# Editing a minibinder against an archaeal nucleotidyltransferase domain

The starting design is a helical, 70-residue minibinder that sits against a nucleotidyltransferase domain-containing protein from a Micrarchaeota archaeon.

Target sequence: MGEKQTKEAVKMLRTFYRKITKKFRITNIFLVGSCARGEALKSHSDIDAIVISDDFKDMKPIFRIRELVKFWDWSTGIDLIPLTKEEFERKKKGINILSAMMKEGYIKIV

Starting design: MSEREILEKYISRARKTYGSFFFSNLLESIGLSPDPSEEFSEEEIKKSLKNLSDEQKEEMVRFVIEFLEN

In silico complex, binder last:
């Protein structure tokens, strides 16, 4: 499998982007995880996405997720990693799960 | 129902809506973990909640109530 699930995830995230830009100034969205690597299992794979916006600066992390999930209209699960640009750059340079996901492969949605 | 049991129930339900990173983001939101991309299994969540102090559990419950109301 993999390629079909990846293409579907990309399409969902592009639509998601258009919806969330009504509320947030989005710098980037990266598809990461198994869907980005073409390794997604058809029936059980959640979509992993990093969403970057400086509008998150004064928001605690779970409120960032709550606000974004309001715009997620698909039955496919989504695992959101909402960061400011500064947070993303700092974590990308470190040794952590986010930097590992980026190194393993990503697709730049925007 | 105890604070721990309230948290277990809410977190289990919320993960269905908010995803696998919900608990790590909840921890970060109250200053307990700086890594919002860490995943926790149901068993790891239960273990983590059991290891919280009473003060930490009370803080987490207050935060969850605020989360629900906003």
């Amino acid at each position: 499998m993999g390629e079909k699930q990846t293409k579907e995830a990309v399409k969902m995230l592009r639509t998601f982007y258009r919806k969330i830009t009504k509320k947030f100034r989005i710098t980037n969205i990266f598809l990461v995880g198994s869907c980005a690597r073409g390794e997604a299992l058809k029936s059980h794979s959640d979509i992993d996405a990093i969403v970057i916006s400086d509008d998150f600066k004064d928001m605690k992390p779970i409120f960032r997720i709550r606000e974004l999930v309001k715009f997620w209209d698909w039955s496919t699960g989504i695992d959101l990693i909402p960061l400011t640009k500064e947070e993303f750059e700092r974590k990308k340079k470190g040794i952590n799960i986010l930097s590992a996901m980026m190194k393993e492969g990503y697709i730049k949605i925007v | 129902m105890s604070e721990r049991e309230i948290l277990e129930k809410y977190i289990s339900r919320a993960r269905k809506t908010y995803g696998s990173f919900f608990f790590s983001n909840l921890l970060e939101s109250i200053g307990l973990s700086p890594d919002p991309s860490e995943e926790f299994s149901e068993e790891e969540i239960k273990k983590s909640l059991k290891n919280l102090s009473d003060e930490q559990k009370e803080e987490m419950v207050r935060f969850v109530i605020e989360f629900l109301e906003n």

Every structure and binding outcome here comes from computation, not measurement.

The binder's Y18, F22, N25 and L26 cover a target helix bearing P61, I62, I65 and V69, while F63 and F67 in the binder's fourth helix meet the target's I62 and F63. Binder S20 hydrogen-bonds to D79 on a target strand, and binder F21 lies against that aspartate and the target's I81. A binder loop, P36 to E39, reaches toward target I97.

## 1. F67Q/N70E

F67Q/N70E is predicted to reduce affinity. Binder F67 originally rests on target I62, F63 and R66, and N70 makes a backbone hydrogen bond to that arginine. The variant has no reliable pose, but polar glutamine may suit this greasy patch poorly.

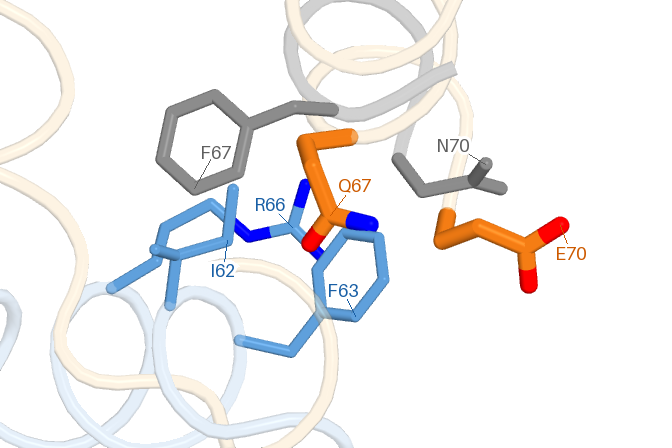
F67Q/N70E overlaid on the earlier pose, with old side chains gray, new ones orange, and target I62, F63 and R66 blue. Dashes in these pictures mark polar contacts in a single prediction; the discussion ignores those that don't recur across predictions.

## 2. S20T/N25D

Carrying S20T/N25D, the binder is expected to bind worse than the starting design. Its placement becomes uncertain. Threonine could crowd the hydrogen bonding to target D79, or aspartate could be costly to bury against the target's nonpolar P61 and I65.

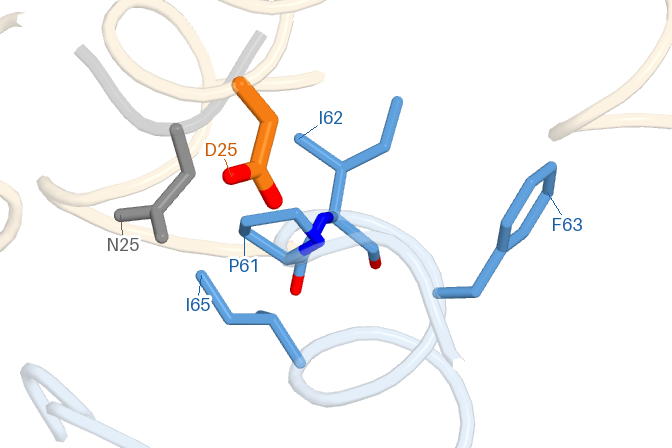
N25D overlaid on the earlier pose, near target P61 and I65.

## 3. Y18E/F21L

Y18E/F21L makes the modelled interaction weaker. The edits remove aromatic rings from the target's I65/V69 patch and D79/I81 strand. Lost packing is a plausible cause, though no dependable pose emerges.

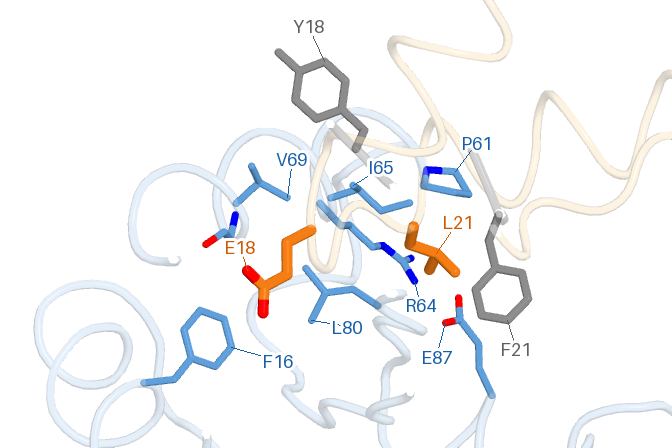
Y18E/F21L overlaid on the earlier pose, near target I65, V69 and L80.

## 4. Y18F/N25S

Predicted affinity for Y18F/N25S is compromised. Phenylalanine keeps the ring that lay on target I65, R66 and V69 but drops the hydroxyl, while serine offers target P61 less surface. With the pose unresolved, either could be responsible.

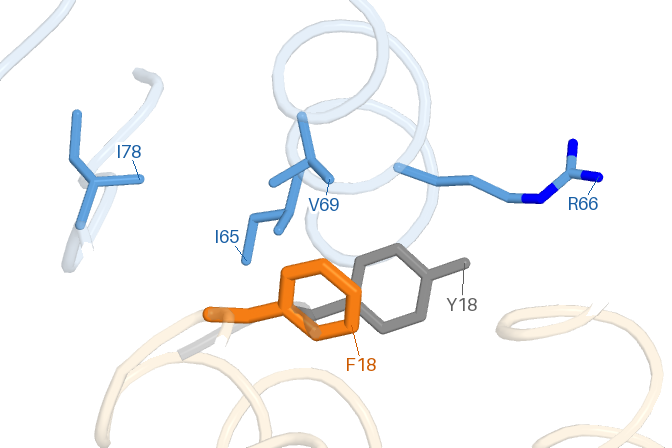
Y18F beside target I65, R66, V69 and I78.

## 5. F21D/F67L

F21D/F67L is computed to be an affinity-reducing change. The binder finds no clear seat. Aspartate would replace a ring with negative charge beside target D79, suggesting repulsion, while leucine would reshape the contact with target I62 and F63.

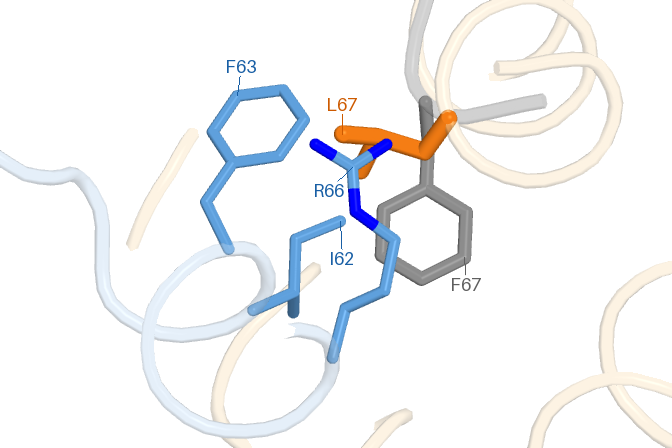
F67L overlaid on the earlier pose, near target I62, F63 and R66.

## 6. F63L/F67V

Carrying F63L/F67V, the binder is predicted to bind better, and this becomes the working design. Binder L63 keeps target K60 and F63 but releases I62, and V67 still covers target I62, F63 and R66. The backbone hydrogen bond to that arginine now comes from binder E66. Smaller hydrophobic side chains may let the helix settle more comfortably.

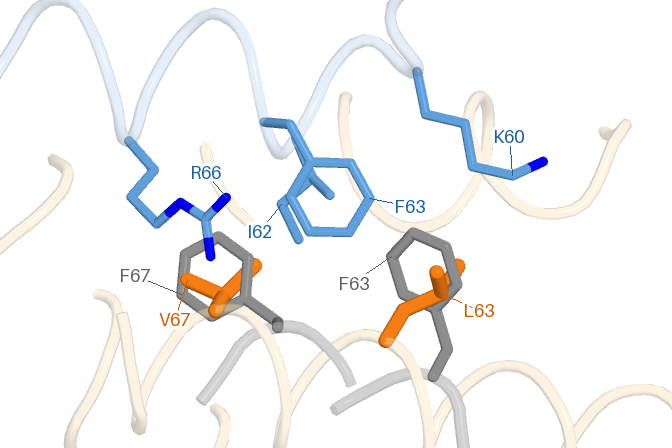
F63L/F67V against target K60, I62, F63 and R66.

## 7. F21K/E66Y/V67L

Relative to the working design, F21K/E66Y/V67L makes the predicted interaction far weaker. The ring on target I81 disappears, and the edited residues facing target F63 grow. No trustworthy pose remains, perhaps because separate patches are disturbed together.

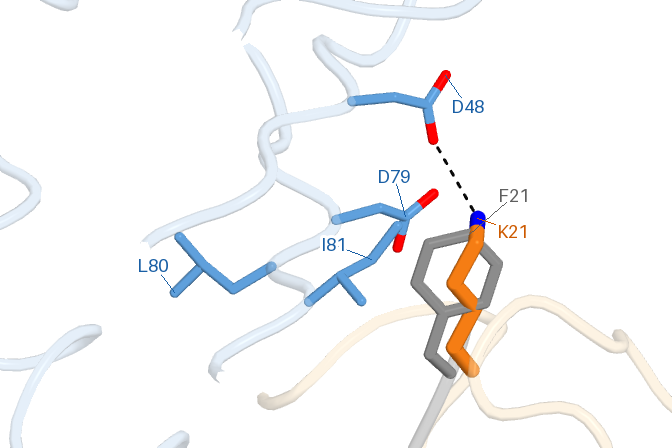
F21K near target D48, D79 and I81.

## 8. F21K/P36G

For F21K/P36G, computed affinity is compromised. Lysine might seem a good partner for target D79, yet the binder has no settled placement. Losing the ring may hurt, as may trading a rigid proline on target I81 and K91 for flexible glycine.

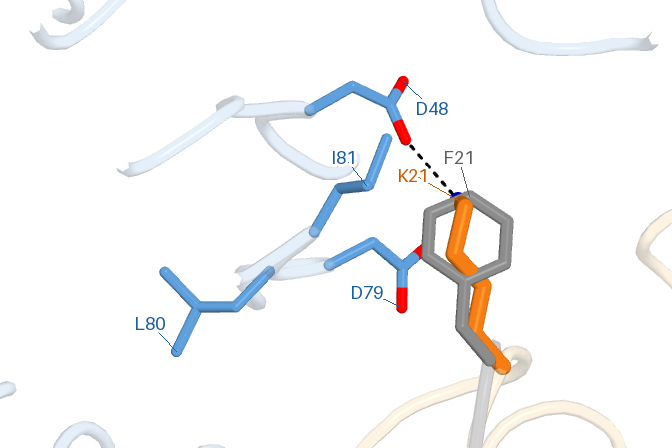
F21K beside target D48, D79, L80 and I81.

## 9. N25V/E66I

N25V/E66I is predicted to lower affinity. The old residues lie on target P61/I65 and F63, respectively, and the new ones cannot be placed reliably. Simply adding hydrophobicity there appears insufficient.

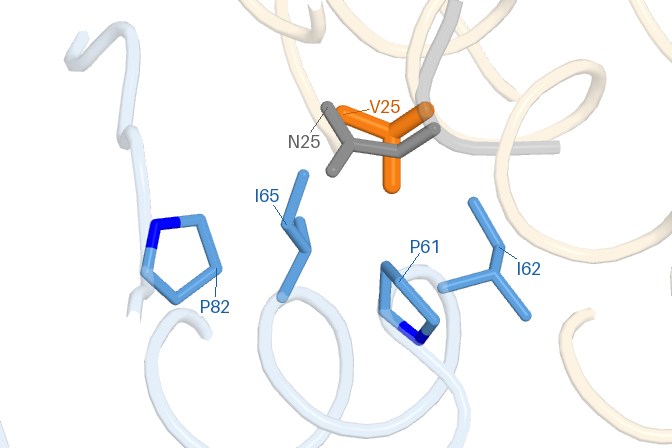
N25V near target P61, I65 and P82.

## 10. S20Y/E39D

With S20Y/E39D, the binder is expected to bind worse than the working design. The pose is uncertain, but tyrosine may be too long to reproduce serine's hydrogen bond to target D79, and aspartate preserves the negative charge that sat near it.

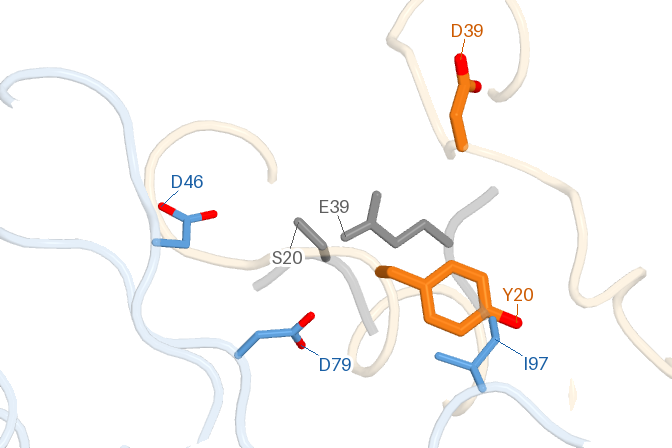
S20Y/E39D with target D46, D79 and I97.

## 11. Y18R/E59D

Y18R/E59D makes the modelled interaction far weaker. No convincing pose results. Binder E59 only grazes target K60, so the likelier cause is replacing tyrosine with a positive charge beside target R66.

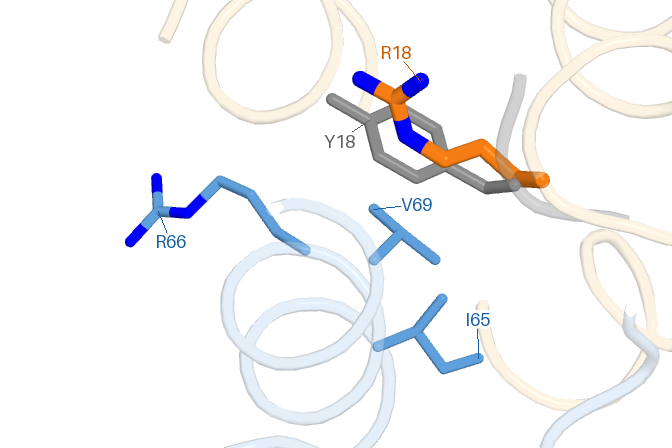
Y18R beside target I65, R66 and V69.

## 12. L26D/S37T

Predicted affinity for L26D/S37T is severely compromised. Beforehand, binder L26 touches target I62 and S37 touches target I81; afterward, the arrangement is unclear. Pressing a charge against isoleucine probably costs more than adding threonine's methyl group.

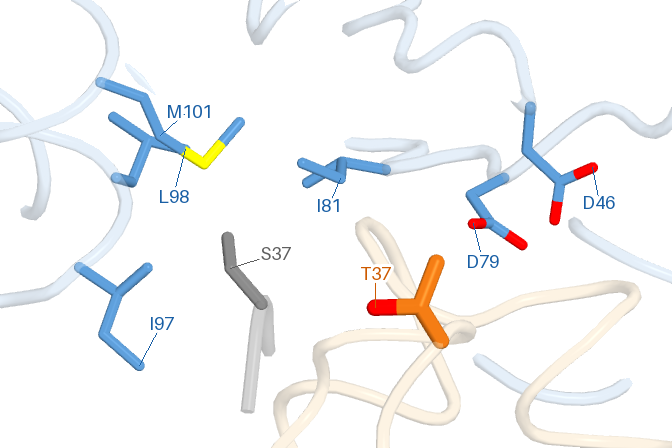
S37T overlaid on the earlier pose, near target I81 and I97.

## 13. Y18A/S20A

Y18A/S20A is an affinity-reducing change in the prediction. Binder A18 merely brushes target I65, V69 and I78, and A20 keeps only the backbone hydrogen bond to target D79. Binder E39 no longer sits close to that aspartate, but this relief apparently cannot offset the lost contacts.

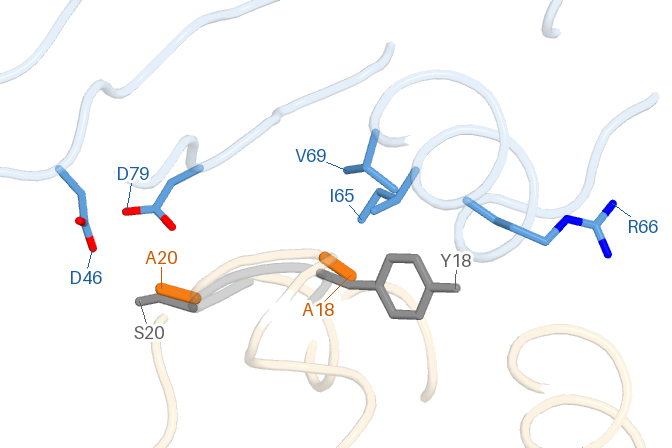
Y18A/S20A with target I65, R66, V69 and D79.

## 14. Y18L/G19A/S20R

Carrying Y18L/G19A/S20R, the binder is predicted to bind far worse. It loses the tyrosine ring and serine hydroxyl, and no firm pose survives. Binder G19 skims target I78 and D79, and may allow a turn that alanine resists.

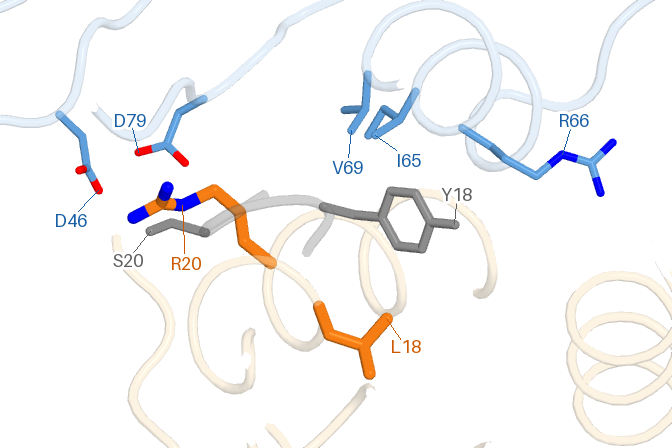
Y18L/S20R overlaid on the earlier pose, near target D46, I65, V69 and D79.

## 15. S20H/N25F

S20H/N25F makes the computed interaction stronger, and both edits join the working design. Binder H20 keeps the hydrogen bonding to target D79, lies against it and also bonds to target D46. Binder F25 extends from target P61 and I65 to I81 and P82. Histidine plausibly suits the acidic pair, while phenylalanine spans a nonpolar gap that aspartate, serine and valine may be too short to fill. Their contributions cannot be separated.

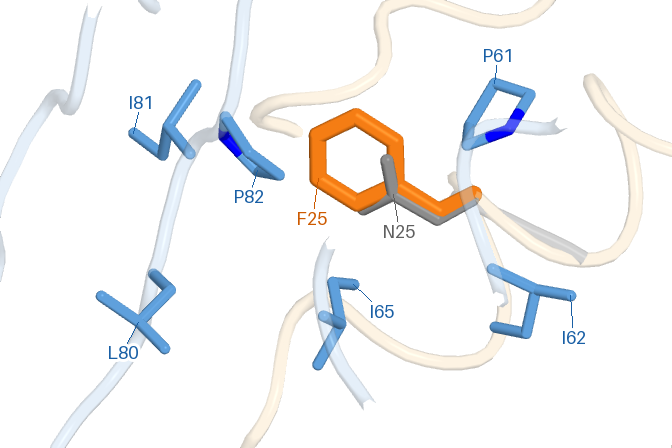
N25F among target P61, I65, I81 and P82.

## 16. E3N/D35S/E38M

Predicted affinity for E3N/D35S/E38M is improved, and all three edits carry forward. Binder position 3 makes no lasting contact either way. S35 gives up the packing and hydrogen bond that D35 made with target I97, while M38 keeps its predecessor's contact there with a greasier side chain.

Binder P36 leaves target K91 for N96 and forms a backbone-to-backbone hydrogen bond with target I97. Binder E39 also loses its unfavorable closeness to target D79. The benefit may come from the whole loop reseating.

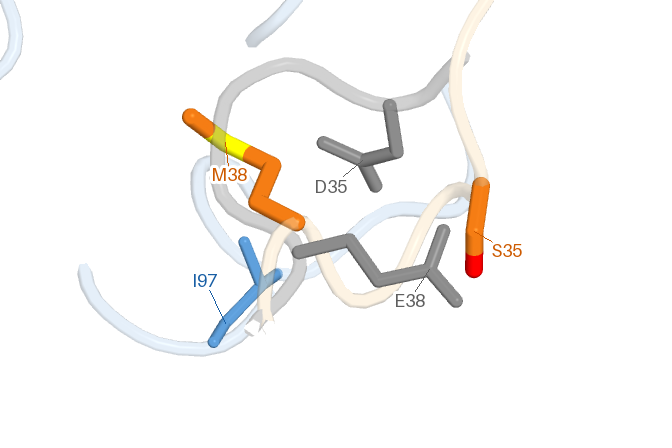
D35S/E38M beside target I97, with the old binder overlaid on the new pose.

## 17. F21M/N70Q

F21M/N70Q is modelled as reducing affinity. Binder M21 holds target I81 but stops packing against D79, while Q70 gains firmer contact with target R66. Binder P36 leaves target N96, and E39 returns toward target D79, hinting that the ring helps position the loop.

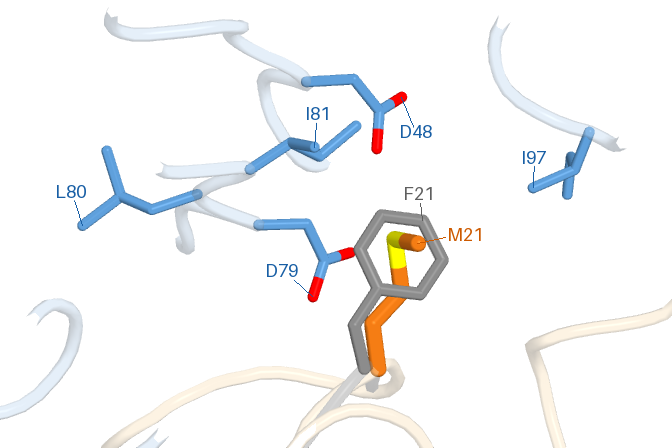
F21M near target D79, I81 and I97.

## 18. F21M/P36M/N70Q

With F21M/P36M/N70Q, the binder is expected to bind worse. Binder M21 touches target I81 and trades packing on D79 for a backbone hydrogen bond. Binder M36 stays on target N96 but loses the backbone bond to I97, and Q70 hardly engages. Losing either the aromatic ring or proline's rigidity could explain the decline.

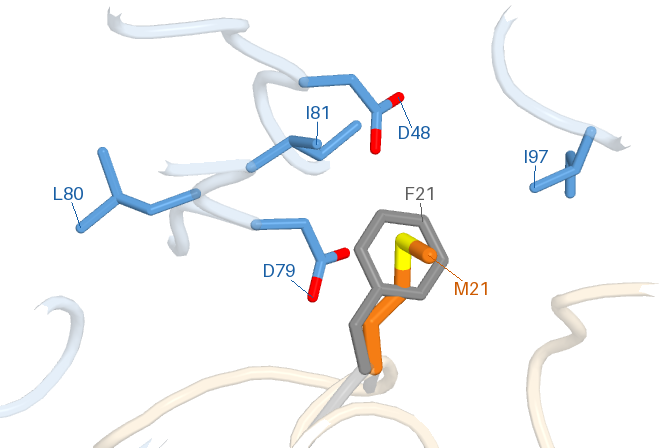
F21M with target D48, D79, I81 and I97.

## 19. T17D/N70E

Relative to the working design, T17D/N70E makes the predicted interaction weaker. Binder D17, like threonine, only skims target V69. Binder E70 turns glancing contacts into salt bridges with target R66 and K70, but also approaches the target's E67. Repulsion may offset the attraction, though the contacts do not settle the cause.

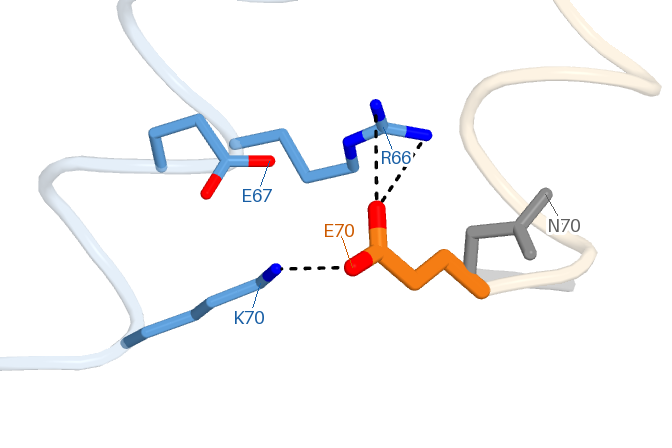
N70E beside target R66, E67 and K70.

## What this target wants

The best design is design 16, which carries E3N/S20H/N25F/D35S/E38M/F63L/F67V. It is predicted to bind far better than the starting design, with a confidently modelled interface.

Final design: MSNREILEKYISRARKTYGHFFFSFLLESIGLSPSPSMEFSEEEIKKSLKNLSDEQKEEMVRLVIEVLEN

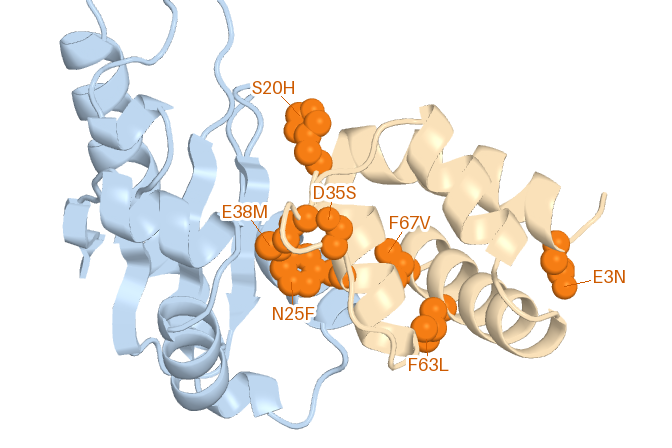
The final complex, with the target pale blue, the binder pale orange and side chains that differ from the start as orange spheres.

The predictions favor an aromatic center on the binder: Y18 on target I65, R66 and V69, F21 on target D79 and I81, and F25 between the target's helix and strand. Binder F22 and L26 cover target I62, while the smaller aliphatic pair L63 and V67 suits the surface around target F63.

Around this center, they favor well-placed polar contacts: binder H20 with target D46 and D79, S29 with target K60 and I62, and E28 in a salt bridge with target K91. In the binder's loop, P36 and M38 meet target I97 through backbone hydrogen bonding and nonpolar packing.

The predictions argue against replacing binder Y18 or F21, putting acids on the nonpolar patch, or relying on salt bridges at the rim. Because every design combines edits, these preferences are firmer for the combinations than for any single residue.